# A nanobody interface on a bacterial hemerythrin domain protein

The target is a bacterial hemerythrin domain-containing protein, possibly a single domain of it. The site spans two helical stretches and their adjoining loops.

Target sequence: MKRERYLRDLSSEHHQALGLAREISTRVAEAVNFPALCDRVRSVFTTELTPHFVFEEQVILPELARLGESELVARTLKEHRQLRELVARLDENSALDEFAQLLKAHVRFEERTLFAVCQERFDAQAIAAIEKRSTQN

Starting nanobody: QVQLQESGGGLVQAGGSLRLSCAASGIIFSKNIMAWYRQTPGKQRERIAIINKDGKRNYVDSVKGRFTISRDDAKNTMYLQMNSLIPEDTAVYYCNLWRRTDDDFTYFWGRGTQVTVSS

Co-folded model of the target and the binder:
Amino acid sequence: MKRERYLRDLSSEHHQALGLAREISTRVAEAVNFPALCDRVRSVFTTELTPHFVFEEQVILPELARLGESELVARTLKEHRQLRELVARLDENSALDEFAQLLKAHVRFEERTLFAVCQERFDAQAIAAIEKRSTQN
Amino acid sequence: QVQLQESGGGLVQAGGSLRLSCAASGIIFSKNIMAWYRQTPGKQRERIAIINKDGKRNYVDSVKGRFTISRDDAKNTMYLQMNSLIPEDTAVYYCNLWRRTDDDFTYFWGRGTQVTVSS
Repeated sequence: MKRERYLRDLSSEHHQALGLAREISTRVAEAVNFPALCDRVRSVFTTELTPHFVFEEQVILPELARLGESELVARTLKEHRQLRELVARLDENSALDEFAQLLKAHVRFEERTLFAVCQERFDAQAIAAIEKRSTQN
Repeated sequence: QVQLQESGGGLVQAGGSLRLSCAASGIIFSKNIMAWYRQTPGKQRERIAIINKDGKRNYVDSVKGRFTISRDDAKNTMYLQMNSLIPEDTAVYYCNLWRRTDDDFTYFWGRGTQVTVSS
């Protein structure tokens, strides 16, 4: 799917998030304990995913709500909340696997469904708001 | 299309044993990663045993020495042998399978089976 310019930075961040989910899967599949993995996941969440979620919550989702896409907004907010809750209780043997699965599923939902609707429905107002944030990066 | 079906749960007295089974359909088990999880009320789901594609096994401390994960790839079945059961082992037990490729991974979950250990 061709991604419009105003969503390309977010899609790049999604690619990085999928890399984290794959890294978690790889480490768990080695069937050994990796105590540093949870610290790494918390660090990436704080420095990279939290700003990504905040941008979506402050810019993307209000525009979708204005355009009447309340179900997509509610699902996105729910999945952001679930990911924050999982990170808050990360442990080598709990939450970590669920986080990786949900992160992958969430990114795929945003890429395949949410962003497709954005590209179909967003007007000039929405695009301008996104591009302003994107050019500041 | 992929389904995991747990069986072998039930009620058992403390000190007893159970063997859980997980059969898969819609997927061939060879070279996949399998795990058992459990969840007690009010707690988060915990991976208690894992067996990777090379047969390496790992366990949480609370079950080490009492539980054994094993796999029969010819039967597409994973097992959890649970010995010396204690009331704290009471939980819903879930089968989990990871299908990994070069480009992706997919987790599959069973519906769970209840294990209740009475004193």

Numbering runs sequentially along each chain, with no antibody scheme. All structures and effects come from computational prediction and scoring, and none is confirmed by experiment. Each mutant carries two binder swaps and is compared with the parent sequence, the best design so far.

## The target loop and neighboring helices

The first mutant swaps N to S at position 52 in CDR2 and F to Y at position 105 in CDR3. N52 hydrogen-bonds to the backbone of target A29, while F105 lies against target A21, S25 and K104. The mutant scores far below the parent sequence. It cannot be placed reliably, so contacts offer no explanation.

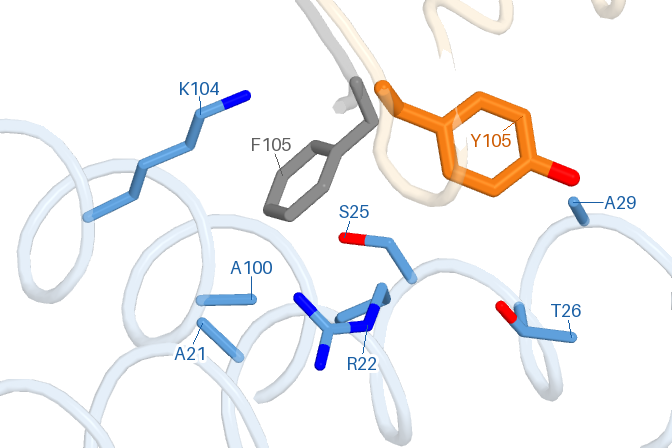
F to Y at position 105 near target A21, S25 and K104, with the old side chain gray, the new orange and target residues blue. Dashes in these pictures mark polar contacts in a single prediction; the description keeps to bonds found in a majority of the models.

F to Y at position 105 next accompanies K to V at position 56, a CDR2 residue touching target A31 and V32. The predicted effect is negative. The binder moves, V56 only grazes A31, and Y105 loses target A21. Weaker packing at either position could be responsible.

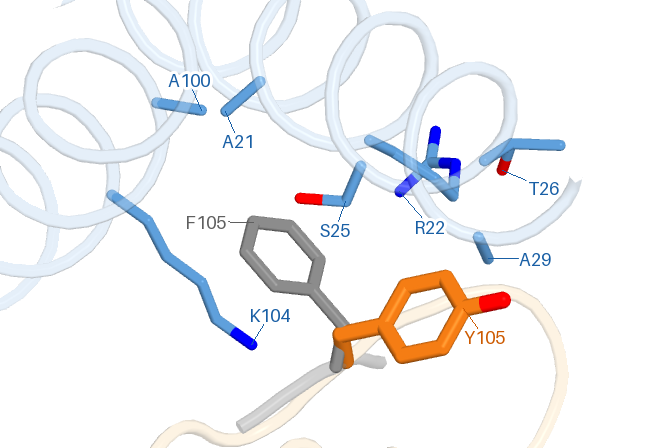
F to Y at position 105, with target A21, S25 and K104.

N to S at position 52 is paired with T to E at position 106, where the CDR3 threonine just brushes target K104. This mutant is far inferior by the score. No dependable binding geometry emerges, leaving the cause open.

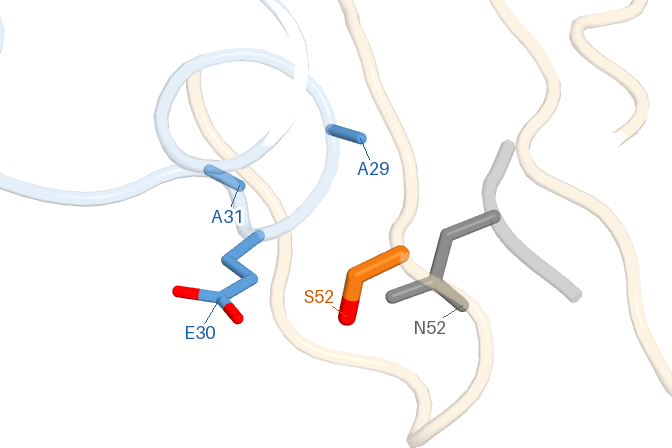
N to S at position 52 beside target A29, E30 and A31.

Combining K to V at position 56, beside the target loop, with T to E at position 106, near target K104, is expected to reduce affinity. V56 loses its hold, and E106 forms no salt bridge with K104. The binder resettles and its framework Q44 leaves target R89, which may contribute.

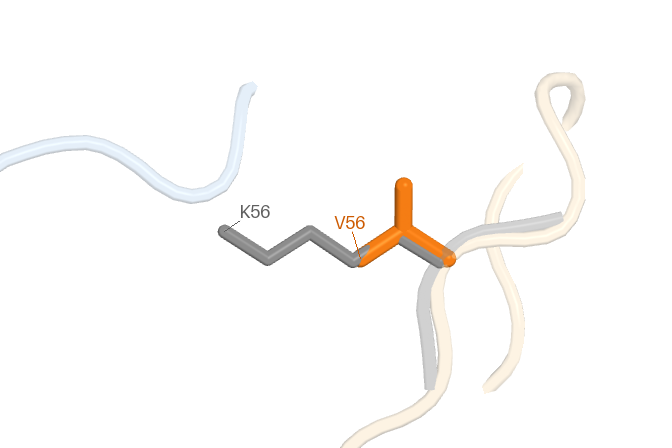
K to V at position 56, with the old binder overlaid on the new pose and no target residue near enough to draw.

I to A at position 33 in CDR1 comes with N to S at position 52. Both old residues contact target A29. The mutant scores above the parent sequence, and both swaps are kept. A33 still meets A29, S52 skims the target loop, and binder W98 gains a hydrogen bond to target S25. Since S52 fares badly in both mutants retaining I33, the two smaller residues may fit best together, though neither is tested alone.

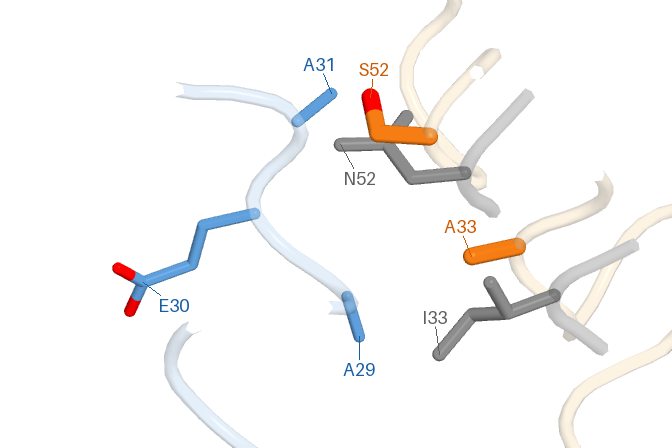
N to S at position 52 and I to A at position 33, with target A29, E30 and A31.

## CDR3 along the helical face

The next swaps are R to T at position 100 and D to F at position 104. R100 hydrogen-bonds to target S25 and T26, and D104 forms salt bridges with target K104 and R108. The pair is predicted to destabilize the complex. T100 makes no lasting contact, and F104 rests on K104 without a complementary charge. The missing polar interactions are a likely cost.

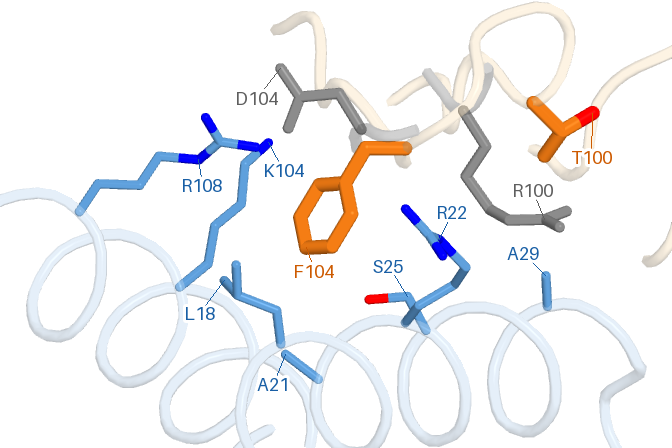
D to F at position 104 and R to T at position 100 near target S25, K104 and R108.

W to L at position 98 joins T to Y at position 106. W98 contacts target S25, V28, A29 and D97, whereas T106 hardly reaches target K104. The predicted effect is positive, and this becomes the parent sequence. L98 retains S25, V28 and A29 without the hydrogen bond, and Y106 stays peripheral. Leucine may fit this small, mostly nonpolar patch better, or tyrosine may support the loop.

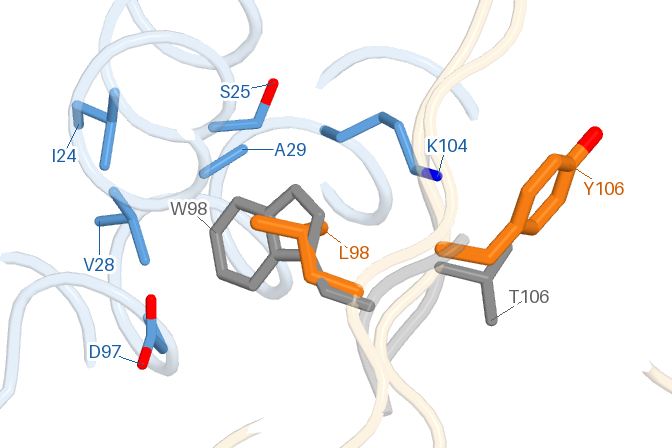
W to L at position 98 and T to Y at position 106, with target S25, V28, A29 and K104.

Another mutant has Y to E at position 106 and Y to Q at position 107. Y106 grazes target K104, while Y107 hydrogen-bonds to target D97 and leans on Q101. It is inferior by the score. E106 has no stable partner and Q107 only brushes Q101, suggesting that a flexible amide cannot replace the ring's surface.

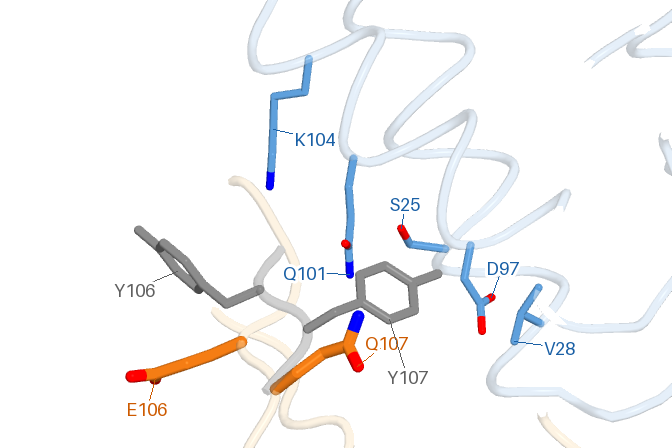
Y to Q at position 107 and Y to E at position 106 near target D97, Q101 and K104.

R to S at position 100 is tried with T to V at position 101. R100 bonds to target S25 and T26, and the T101 backbone to target R22. The swaps are expected to reduce affinity. Neither new residue holds the target. Serine is probably too short, and valine may alter how the backbone lies.

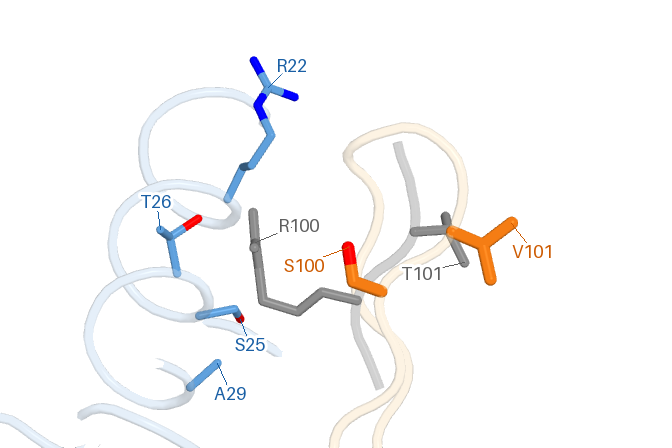
R to S at position 100 and T to V at position 101, with target R22, S25 and T26.

F to G at position 105 and Y to G at position 107 replace rings that together contact both target helices, including A21, S25, D97 and Q101. The predicted effect is strongly negative. Both glycines disengage and the binder changes position, plausibly because buried surface is lost and the loop loosens.

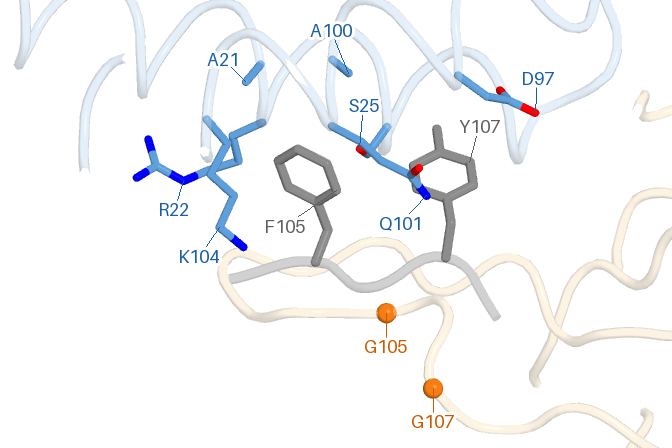
F to G at position 105 and Y to G at position 107 near target A21, S25, D97 and Q101.

A to S at position 33, against target A29, comes with Y to W at position 107, against target D97 and Q101. The mutant is superior by the score, and both swaps carry forward. S33 keeps A29, while W107 additionally reaches target S25, V28 and A100. The larger ring bridging the helices probably outweighs the polar bonds that binder positions 37, 47 and 107 lose with D97, although serine may contribute.

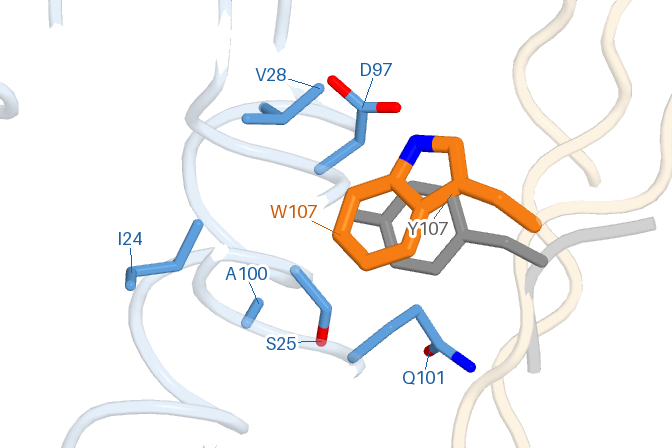
Y to W at position 107 among target S25, V28, D97, A100 and Q101.

## The base and tip of CDR3

L to D at position 98 is combined with D to L at position 103. L98 covers target S25, V28 and A29, and D103 lightly contacts target R22 and R108. The mutant scores far below the parent sequence and has no reliable placement. Burying a charge at 98 could be costly, as could removing one near the arginines.

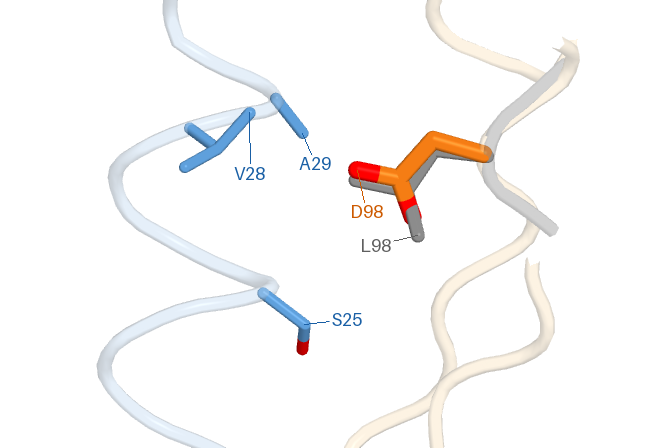
L to D at position 98, overlaid on the earlier design's pose, with target S25, V28 and A29.

L to P at position 98 and F to P at position 105 change two residues resting against target S25 and its neighbors. They are predicted to destabilize the complex greatly. The modelled geometry is too uncertain to read, but proline restricts the backbone and lacks an amide hydrogen, so it may distort CDR3.

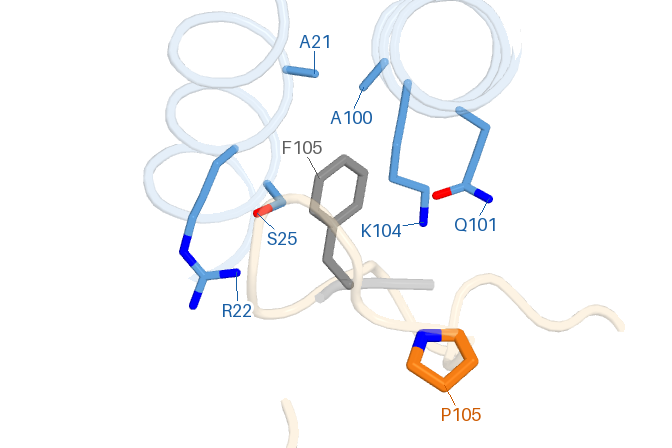
F to P at position 105, overlaid on the earlier design's pose, with target A21, S25, A100 and K104.

T to N at position 101 accompanies F to Y at position 105. The T101 backbone bonds to target R22, and F105 spans both helices. The result is inferior by the score. N101 loses R22, while Y105 gains a hydrogen bond to target T26 but leaves A21, A100 and Q101. The hydroxyl may draw the ring from its nonpolar seat, consistent with the earlier Y105 mutants.

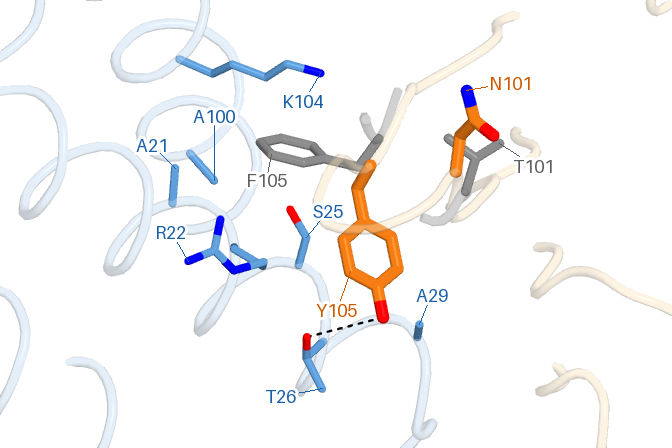
F to Y at position 105 and T to N at position 101 near target A21, R22, T26 and A100.

T to I at position 101, beside target R22, is paired with Y to E at position 106, which skims target Q101 and K104. The predicted effect is negative. I101 loses the backbone bond, and E106 again forms no salt bridge. Threonine may help shape the loop, since all its tested replacements lose R22.

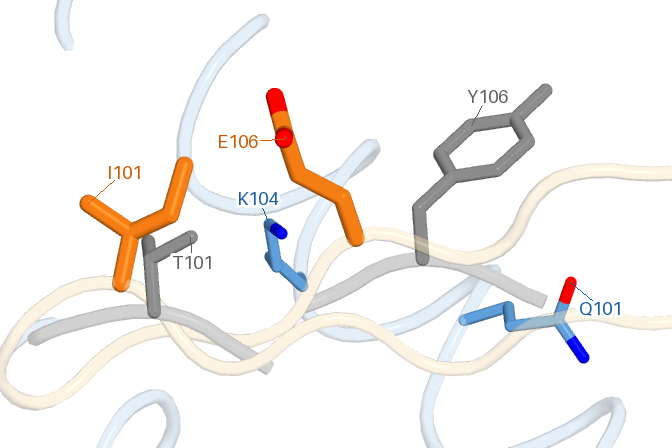
Y to E at position 106 and T to I at position 101, with target Q101 and K104.

R to Y at position 100 replaces a partner of target S25 and T26, while Y to G at position 106 replaces the ring grazing target Q101 and K104. The pair is expected to reduce affinity sharply. Y100 still bonds to S25 and T26, so its contacts hardly explain the drop. Binder T101, F105 and W107 lose contacts, suggesting a disturbed loop.

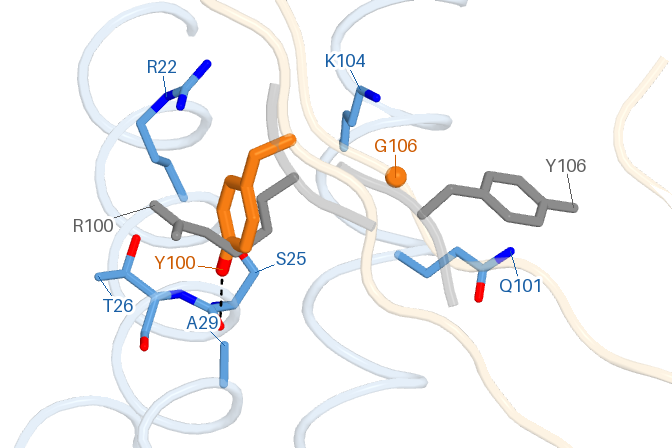
R to Y at position 100 and Y to G at position 106 near target S25, T26, Q101 and K104.

F to W at position 105 and W to E at position 107 alter both rings bridging the helices around target S25 and A100. This mutant scores far below the parent sequence. W105 keeps most contacts, but E107 gives up the packing and sits near the negative charge of target D97, making it the likelier cause.

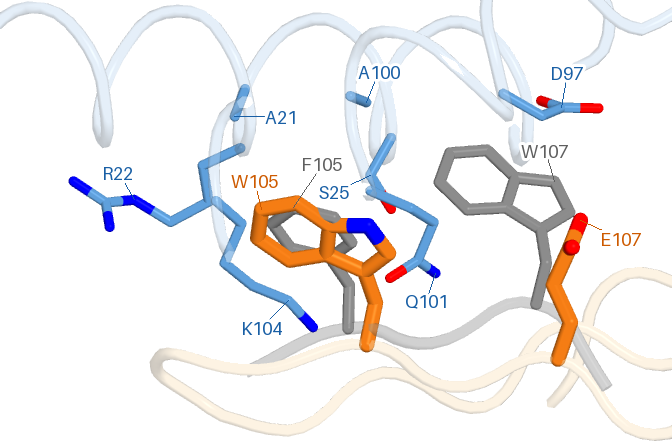
F to W at position 105 and W to E at position 107, with target S25, D97, A100 and K104.

## What the site favors

The best design carries I to S at position 33, N to S at position 52, W to L at position 98, T to Y at position 106 and Y to W at position 107. It scores far above the start, with a confidently predicted interface.

Final sequence: QVQLQESGGGLVQAGGSLRLSCAASGIIFSKNSMAWYRQTPGKQRERIAIISKDGKRNYVDSVKGRFTISRDDAKNTMYLQMNSLIPEDTAVYYCNLLRRTDDDFYWFWGRGTQVTVSS

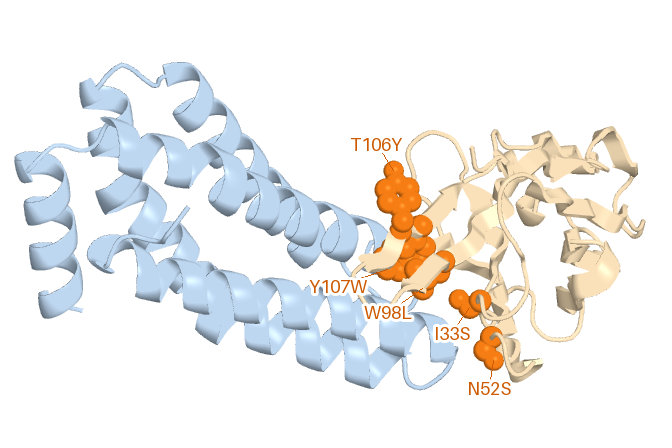
The final complex, with the target pale blue, the binder pale orange and side chains changed from the start as orange spheres.

The predictions favor a hydrophobic CDR3 core, with leucine at 98 over target V28 and A29, and phenylalanine at 105 and tryptophan at 107 bridging the helices. Around it, they favor binder R100 bonding to target S25 and T26, T101 presenting its backbone to target R22, and acidic D104 facing target K104 and R108.

Small residues are preferred together at binder positions 33 and 52, and tyrosine suits 106 despite little contact. Binder I50, K56 and N58 meet the target loop from A31 to F34, while framework Q44, R45 and R47 hold the target stretch from R89 to S94. Of these, only K56 is varied.

The predictions disfavor acidic residues at 98, 106 and 107, glycine or proline in CDR3, tyrosine at 105, valine at 56 and the tested replacements at 100 and 101. Because every swap comes with a partner, each single-position preference remains an inference.